# Fitting a helical minibinder to a DUF503 domain

How does a small protein grip a surface where short alanines and a few larger nonpolar residues lie among charged side chains? That is the problem posed by this site on a DUF503 domain-containing protein. Covering nonpolar surface is generally favorable, but any charged or polar group buried along with it needs a partner to replace the water it loses.

Target sequence: MTLATLRLELRVGNCESLREKRRRMQAIMSKLRQHFNVSITEDGRIDDPAHALLIVAVVGRTRRDTRETLDRVADAVAAYPRAELLSQVITEV

Starting binder, a 92-residue minibinder: SEEEEEEEEEEQFPAFIIGLIQEEIEEVEEEEDEMDPEDAIKILEQIKRNLKRLLRRYAGKNPEFKRTMNRMLEHVDRIIERLKKKIEEESQ

Predicted starting complex, target first:
């Protein structure tokens, strides 16, 4: 059994309001929760309309399984057109 | 046939990601008349960049995926061109 987390830093460019940034973030978080069996939350920069931090956690049988899941989550975020993925860091526990 | 679908989706054709992008295109089209055309173009240009990135990453691995991505690119280009004409007409 392995626990892993993924930290994602995003630029939410061209947002004119914090409300629009929050809408974009809720949209992608909702889609990720629907497709992946993971826990997701925002961590910091809640009041920054230009940036967001996401934390994703997953439990799996092996380090390989957890890493594969988190790599696919990162790919989905990278394909989301309403934000730009700046960095991704996986931490295995 | 379940194994064939899973292999195609897992190895070469990320259907979820394509579905995500298709939803964004449809949202822009549905809200086109209520949205500032310049803002709509910005979103569509980001979609186009993402489609090109996905095409580069997966090019040559799955002909059906390549066809789908190219069709989506052509569709986005048509919407962008229509919006640019709307902006030009509104400025005159």
């Amino acid at each position: 059994m392995t626990l892993a987390t993924l930290r994602l830093e995003l630029r939410v460019g061209n947002c004119e309001s914090l409300r629009e940034k929050r809408r974009r973030m809720q949209a992608i978080m909702s889609k990720l929760r629907q497709h992946f069996n993971v826990s997701i939350t925002e961590d910091g920069r809640i009041d920054d309309p230009a940036h967001a931090l996401l934390i994703v956690a997953v439990v799996g049988r092996t380090r390989r399984d957890t890493r594969e899941t988190l790599d696919r989550v990162a790919d989905a975020v990278a394909a989301y057109p309403r934000a730009e993925l700046l960095s991704q860091v996986i931490t295995e526990v | 046939s379940e194994e064939e679908e899973e292999e195609e989706e897992e190895e070469q054709f990320p259907a979820f990601i394509i579905g995500l992008i298709q939803e964004e295109i449809e949202e822009v089209e549905e809200e086109e008349d209520e949205m500032d055309p310049e803002d709509a173009i910005k979103i569509l240009e980001q979609i186009k960049r993402n489609l090109k990135r996905l095409l580069r990453r997966y090019a040559g691995k799955n002909p059906e995926f390549k066809r789908t991505m190219n069709r989506m690119l052509e569709h986005v280009d048509r919407i962008i061109e229509r919006l640019k004409k709307k902006i030009e007409e509104e400025s005159q």

Every structure and binding change here comes from computational prediction, and none is measured. Each mutant is built on and compared with the template, the best design so far. Mutations are always in the binder.

## 1. Q46S

Q: Is the Q46S mutant a weaker or stronger predicted partner for the target?

A: Weaker, it appears. Q46, on helix 2, rests against target P81. Serine may be too short to reach that ring, though the mutant cannot be placed on the target reliably enough to tell.

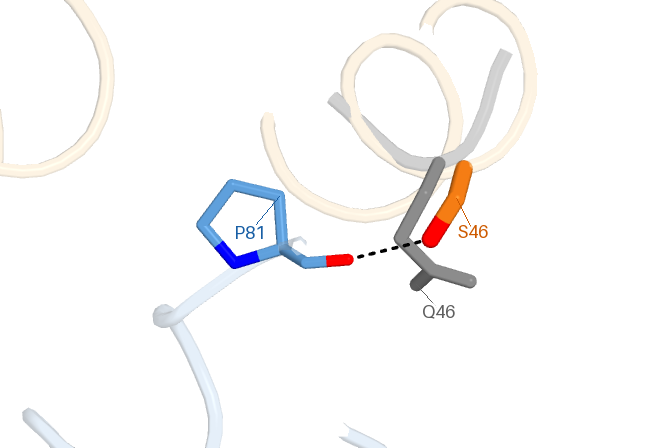
Q46S beside target P81, with the old side chain gray, the new one orange and target residues blue. Only one of the repeated predictions is pictured each time, with dashes for its possible hydrogen bonds; only those that persist from model to model count as bonds in the text.

## 2. F13H/E27M

Q: What consequence does F13H/E27M have for predicted binding?

A: Modelled binding becomes weaker, and the pose is uncertain. Both positions lie on helix 1. F13 has no steady target contact here, while E27 forms salt bridges with target R23 and R82 that neutral methionine cannot make. Either mutation could be responsible.

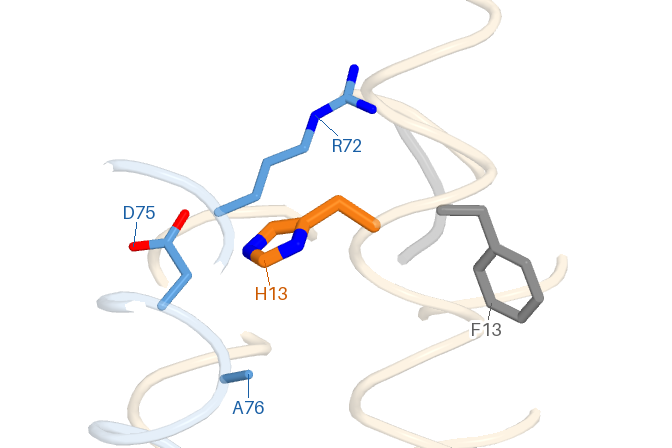
F13H laid onto the template's pose, near target R72, D75 and A76.

## 3. L20W

Q: Any predicted binding benefit from L20W?

A: No benefit, no harm. Tryptophan keeps this helix 1 leucine's contacts with target I28, K31 and Y80 and adds A76, while binder F16 reaches target F36. There seems to be room for the ring but no reward, so L20 stays.

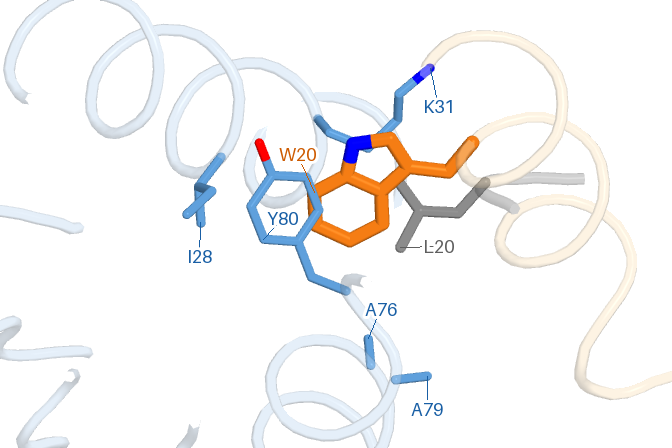
L20W among target I28, K31, A76, A79 and Y80.

## 4. I17M/E24D

Q: Does I17M/E24D give better predicted affinity than the template has?

A: No, poorer predicted affinity, with no dependable pose. On helix 1, I17 covers target A76 and A79, and E24 lies against target Y80, P81 and R82, pairing with the arginine's charge. Methionine is floppier and aspartate shorter, so either might loosen the fit.

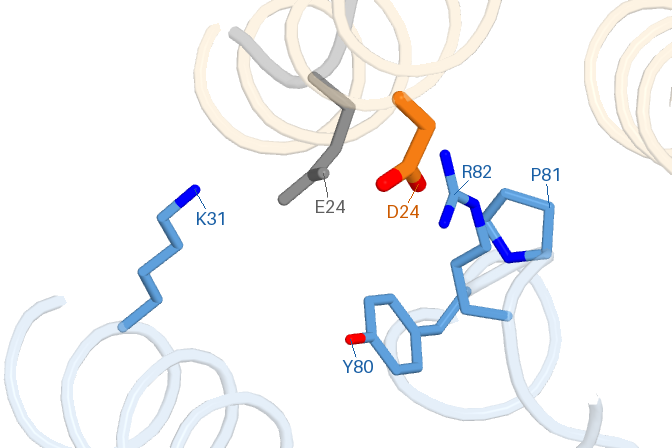
E24D near target K31, Y80, P81 and R82.

## 5. I21F/D39E

Q: Should I expect I21F/D39E to leave binding intact, or change it?

A: Expect a large change for the better. On helix 1, I21 only grazes target A79, whereas F21 sits against it, plausibly because a broad ring can cover so small a side chain. On helix 2, the longer E39 gains a hydrogen bond to target N14 that D39 lacks.

Binder F16 also gains target F36, and L20 trades target I28 for A76 and A79, while E24 loses its salt bridge to target R82. The credit cannot be divided, and both mutations enter the template.

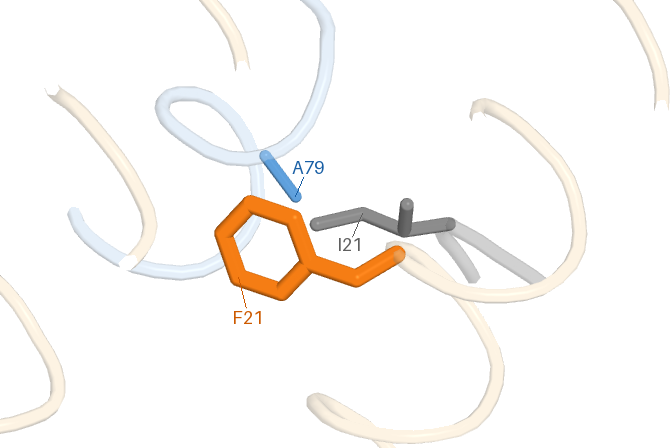
I21F beside target A79.

## 6. I47K

Q: Which direction does predicted affinity move with I47K?

A: Sharply downward, and no reliable pose emerges. I47, on helix 2, makes a nonpolar contact with target P81. Lysine brings a charge that these surroundings may accommodate poorly.

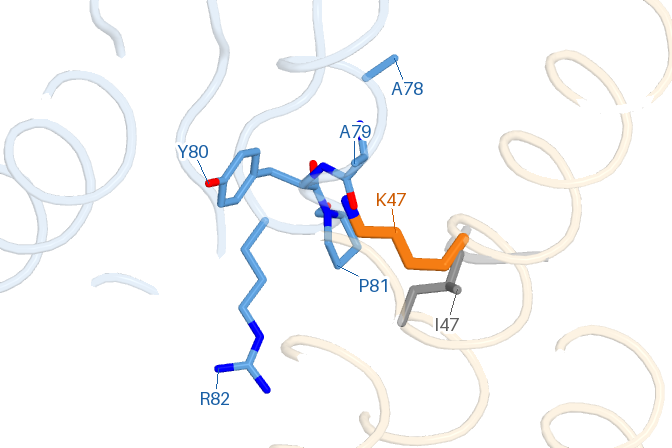
I47K laid onto the template's pose, near target A78 through R82.

## 7. F13H/N50V

Q: Is F13H/N50V a weaker or stronger predicted partner?

A: Much weaker, it appears, with its placement unresolved. In this template F13 lies against target F36 and R72, and N50, on helix 2, hydrogen-bonds to the backbone of target A78. Histidine makes the first contact more polar and valine cannot form the second, but their effects are not separable here.

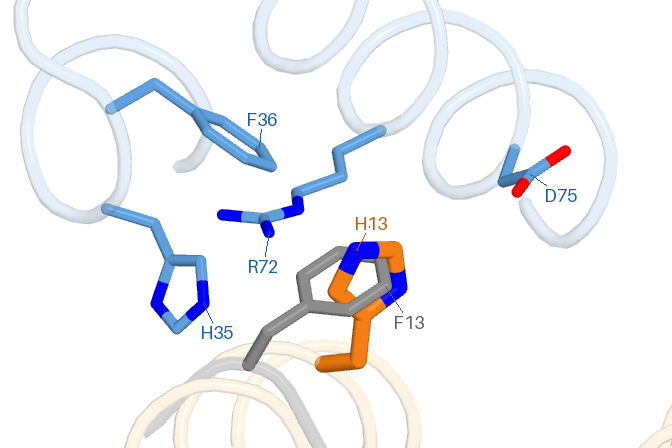
F13H near target H35, F36, R72 and D75.

## 8. E26D

Q: What does E26D do to modelled binding?

A: Essentially nothing. Neither acid makes steady target contact from this helix 1 position, and the charge is conserved. The template keeps E26.

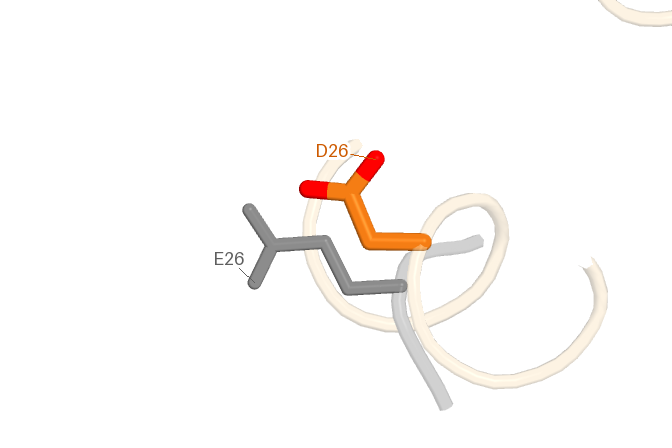
E26D, with no target residue close enough to draw.

## 9. E10L/F13H

Q: Any predicted benefit from E10L/F13H?

A: None. The pair is a large predicted liability and leaves the pose in doubt. E10L removes a helix 1 negative charge that brushes target R72, while F13H alters the ring against target F36 and R72. Both could disturb the same patch.

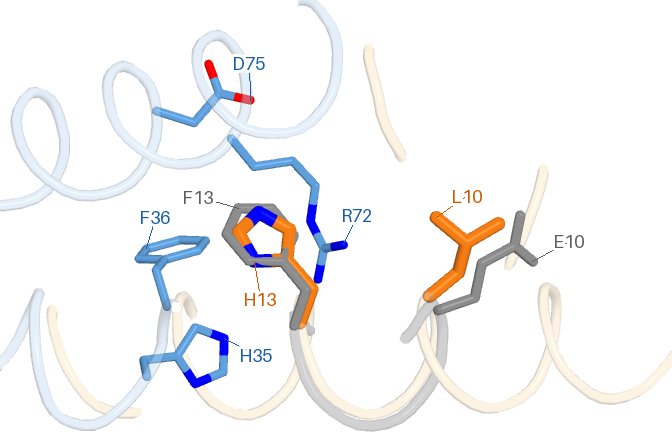
E10L/F13H near target H35, F36, R72 and D75.

## 10. R53S/R57M

Q: Does R53S/R57M improve on the template's predicted affinity?

A: No, predicted affinity is far poorer, and the binder finds no trustworthy position. Both helix 2 arginines form salt bridges with target D75. Serine and methionine are neutral, so that acid presumably loses its charge partners.

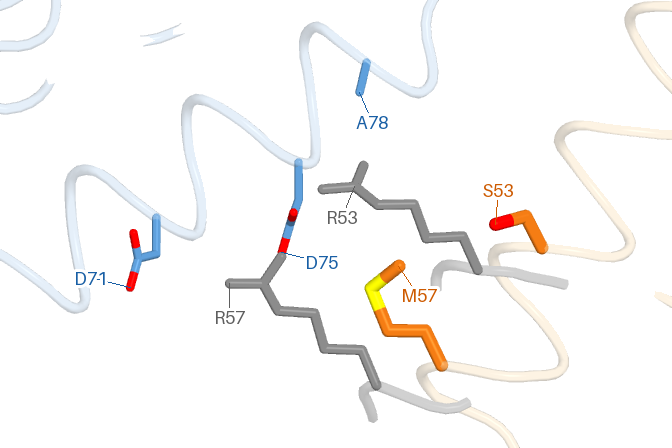
R53S/R57M near target D71, D75 and A78.

## 11. E9K/I47K

Q: Should I expect E9K/I47K to preserve binding or change it?

A: Expect a change much for the worse, with no settled pose. E9K reverses a helix 1 charge at the fringe of target R72, which could cause repulsion. However, I47K, facing target P81, is already very costly alone in this template, so E9K's share is unknown.

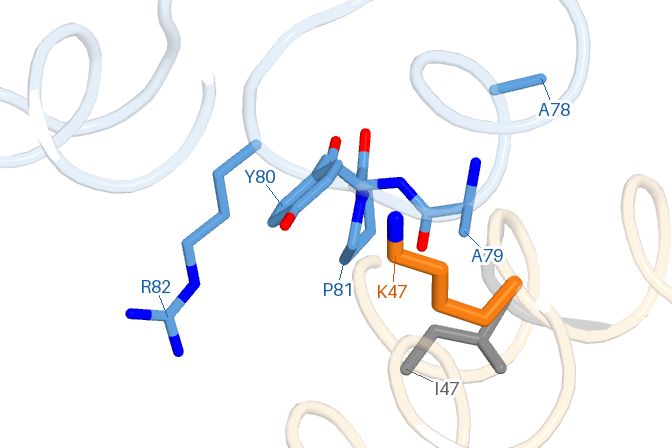
I47K laid onto the template's pose, near target A78 through R82.

## 12. F13H/R57K

Q: Which way does computed affinity move with F13H/R57K?

A: Far downward. H13 loses target F36 and only skims R72. K57 keeps the salt bridge to target D75 but not arginine's packing against it. The binder shifts, with I17 and L20 leaving target A76, and L20 and F21 meeting target P81. Either mutation might start that slide.

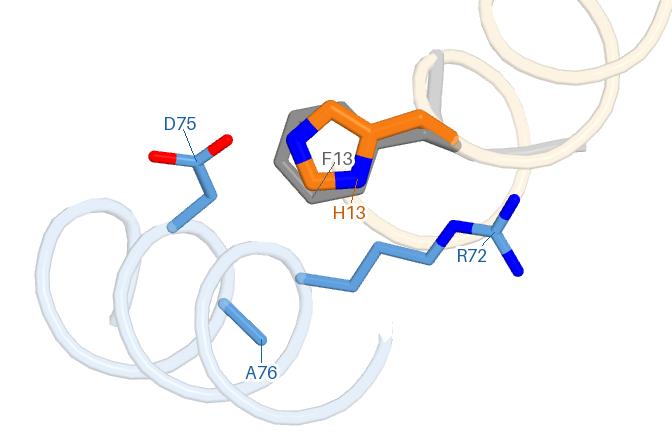
F13H near target R72, D75 and A76, with the old binder laid onto the new pose.

## 13. M72I

Q: Is the M72I mutant a weaker or stronger predicted partner?

A: Stronger, it appears. Neither residue at this helix 3 position steadily touches the target, so the effect is probably indirect, perhaps through how the binder's helices settle together. Binder N50 gains a hydrogen bond to the backbone of target A79 and R53 one to that of A78, while L20 loses target A79. M72I joins the template.

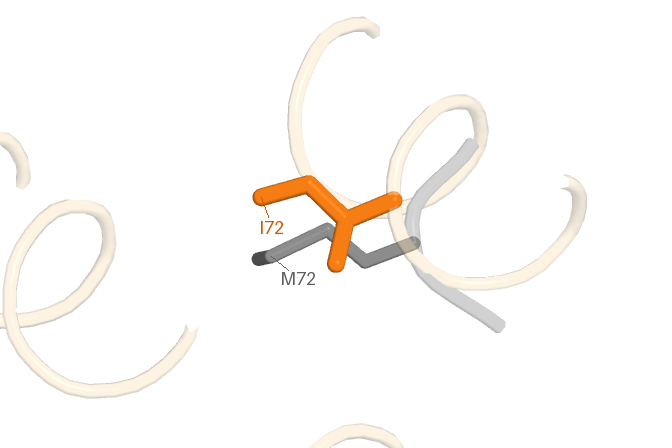
M72I, with no target residue close enough to draw.

## 14. I47K

Q: What consequence does I47K have for predicted binding in this template?

A: Modelled binding becomes much weaker. K47 gives up the contact with target P81 and hydrogen-bonds to the backbone of target A78, Y80 and A83. Meanwhile, binder F16, L20 and E24 lose target F36, K31 and Y80, respectively. The new bonds may not repay those losses and the cost of taking lysine out of water.

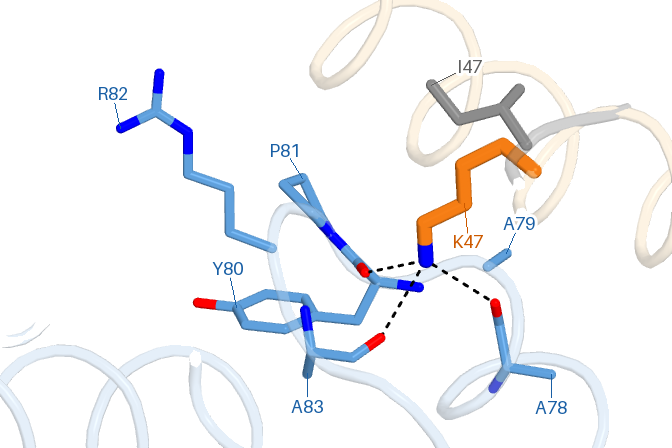
I47K near target A78 through A83, with the old binder laid onto the new pose.

## 15. I47K/N50V

Q: Any predicted benefit from I47K/N50V?

A: Yes, a predicted benefit. K47 again bonds to the backbone of target A78, Y80 and A83. V50 rests on target A78, replacing N50's hydrogen bonds to the A78 and A79 backbone. Binder L20 gains target A79 and P81, although L20 and E23 both lose target K31.

Only N50V distinguishes this mutant from the previous one, so valine is what makes the lysine worthwhile. Perhaps asparagine and lysine compete for the same stretch of backbone, while valine leaves it free. Both mutations enter the template.

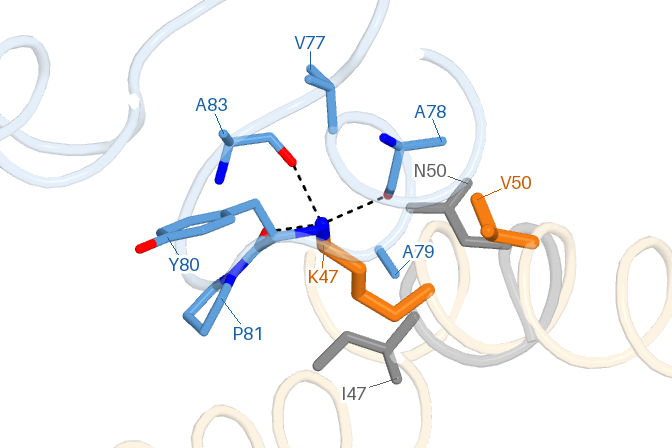
I47K/N50V near target V77 through P81 and A83, with the old binder laid onto the new pose.

## 16. F13H

Q: Does F13H alone give better predicted affinity than the template has?

A: No, far poorer predicted affinity. H13 still touches target F36 and R72, and although binder R57 loses its packing on target D75, R53 gains a salt bridge there. The contacts hardly explain so large a drop. A smaller, more polar ring may simply suit this patch less well, which would fit the earlier F13H mutants too.

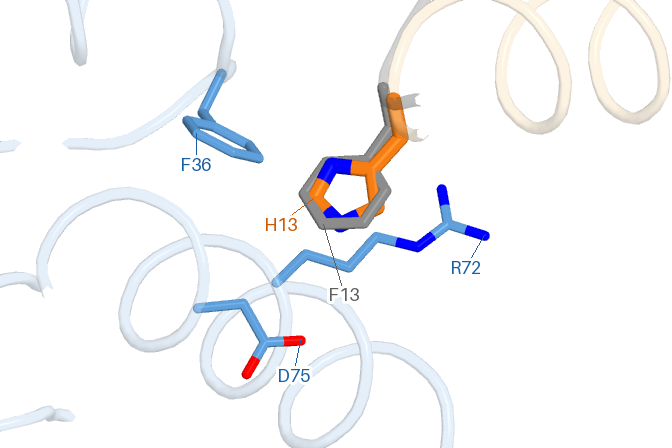
F13H beside target F36, R72 and D75.

## 17. F13H/E29L

Q: Should I expect F13H/E29L to leave binding intact?

A: No, expect a large change for the worse. H13 again retains target F36 and R72, while position 29, on helix 1, has no steady target contact as either residue. F13H is enough to account for the loss, and E29L does not rescue it.

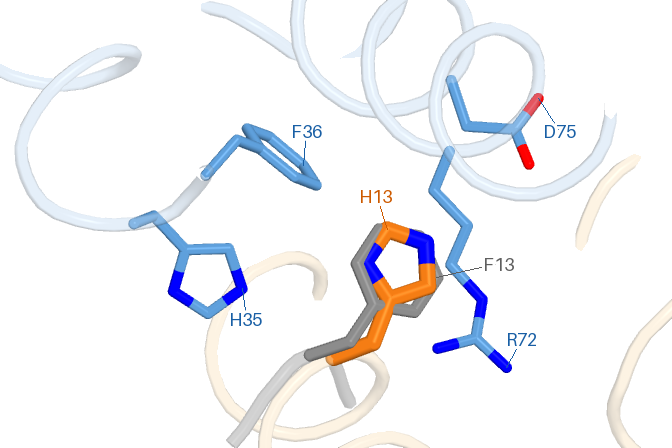
F13H near target H35, F36, R72 and D75.

## 18. K42E

Q: Which direction does predicted affinity move with K42E?

A: Nowhere; it stays about put. Neither side chain engages the target from this helix 2 position, which probably explains why reversing the charge is tolerated. K42 stays.

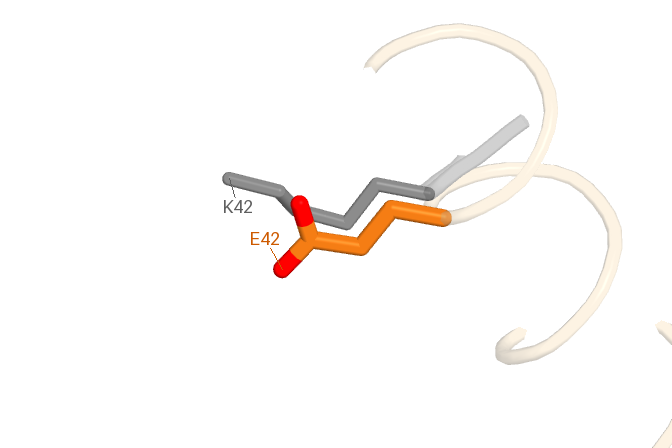
K42E, with no target residue close enough to draw.

## 19. E39L

Q: Is the E39L mutant a weaker or stronger predicted partner?

A: Apparently neither. E39 only just reaches target N14 in this template, and leucine loses that touch, while binder E27 gains a salt bridge to target R82. This hints that I21F matters more in mutant 5, though it is never tested alone. E39 stays.

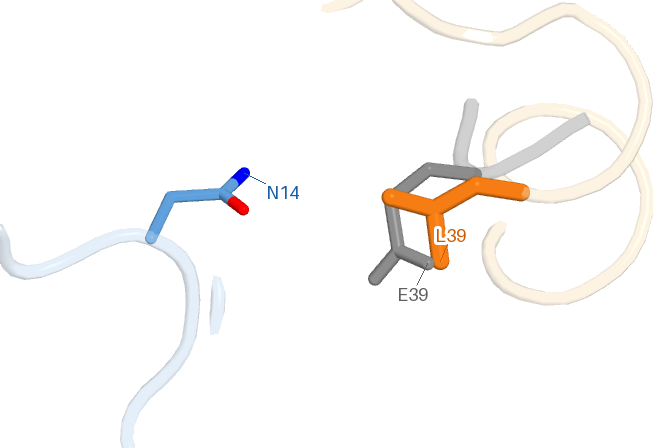
E39L near target N14.

## What this target wants from a binder

The best design is mutant 15, carrying I21F/D39E/I47K/N50V/M72I. It is predicted to bind far better than the starting binder, with a confidently modelled interface.

Final sequence: SEEEEEEEEEEQFPAFIIGLFQEEIEEVEEEEDEMDPEEAIKILEQKKRVLKRLLRRYAGKNPEFKRTMNRILEHVDRIIERLKKKIEEESQ

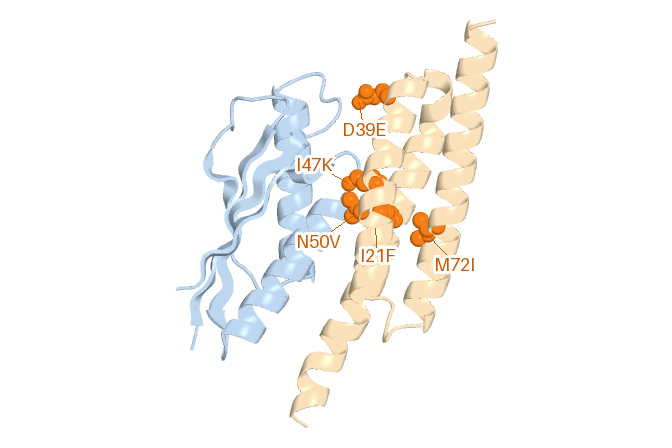
The final complex, with the target pale blue, the binder pale orange and side chains that differ from the start as orange spheres.

The predictions favor a nonpolar face on binder helix 1. F13 meets target F36 and R72, and F16 spans target K31, L32, H35, F36 and A76. I17, L20 and F21 together cover target A76, A79, Y80 and P81, with no gain from tryptophan at position 20. At the edges, binder E10 pairs with target R72, though it also sits near the like-charged E68, and binder E24 bonds to the backbone of target R82.

On helix 2, they favor K47 donating hydrogen bonds to the backbone of target A78, Y80 and A83, provided the small, nonpolar V50 accompanies it. Target D75 is met by a positive charge from binder R57, a hydrogen bond from Y58 and packing from L54. Behind the interface, isoleucine is preferred to methionine at binder position 72, while the mutations tried singly at 26, 39 and 42 matter little.

The predictions argue against histidine at binder position 13, serine at 46, lysine at 47 alongside N50, and removing both arginines that face target D75.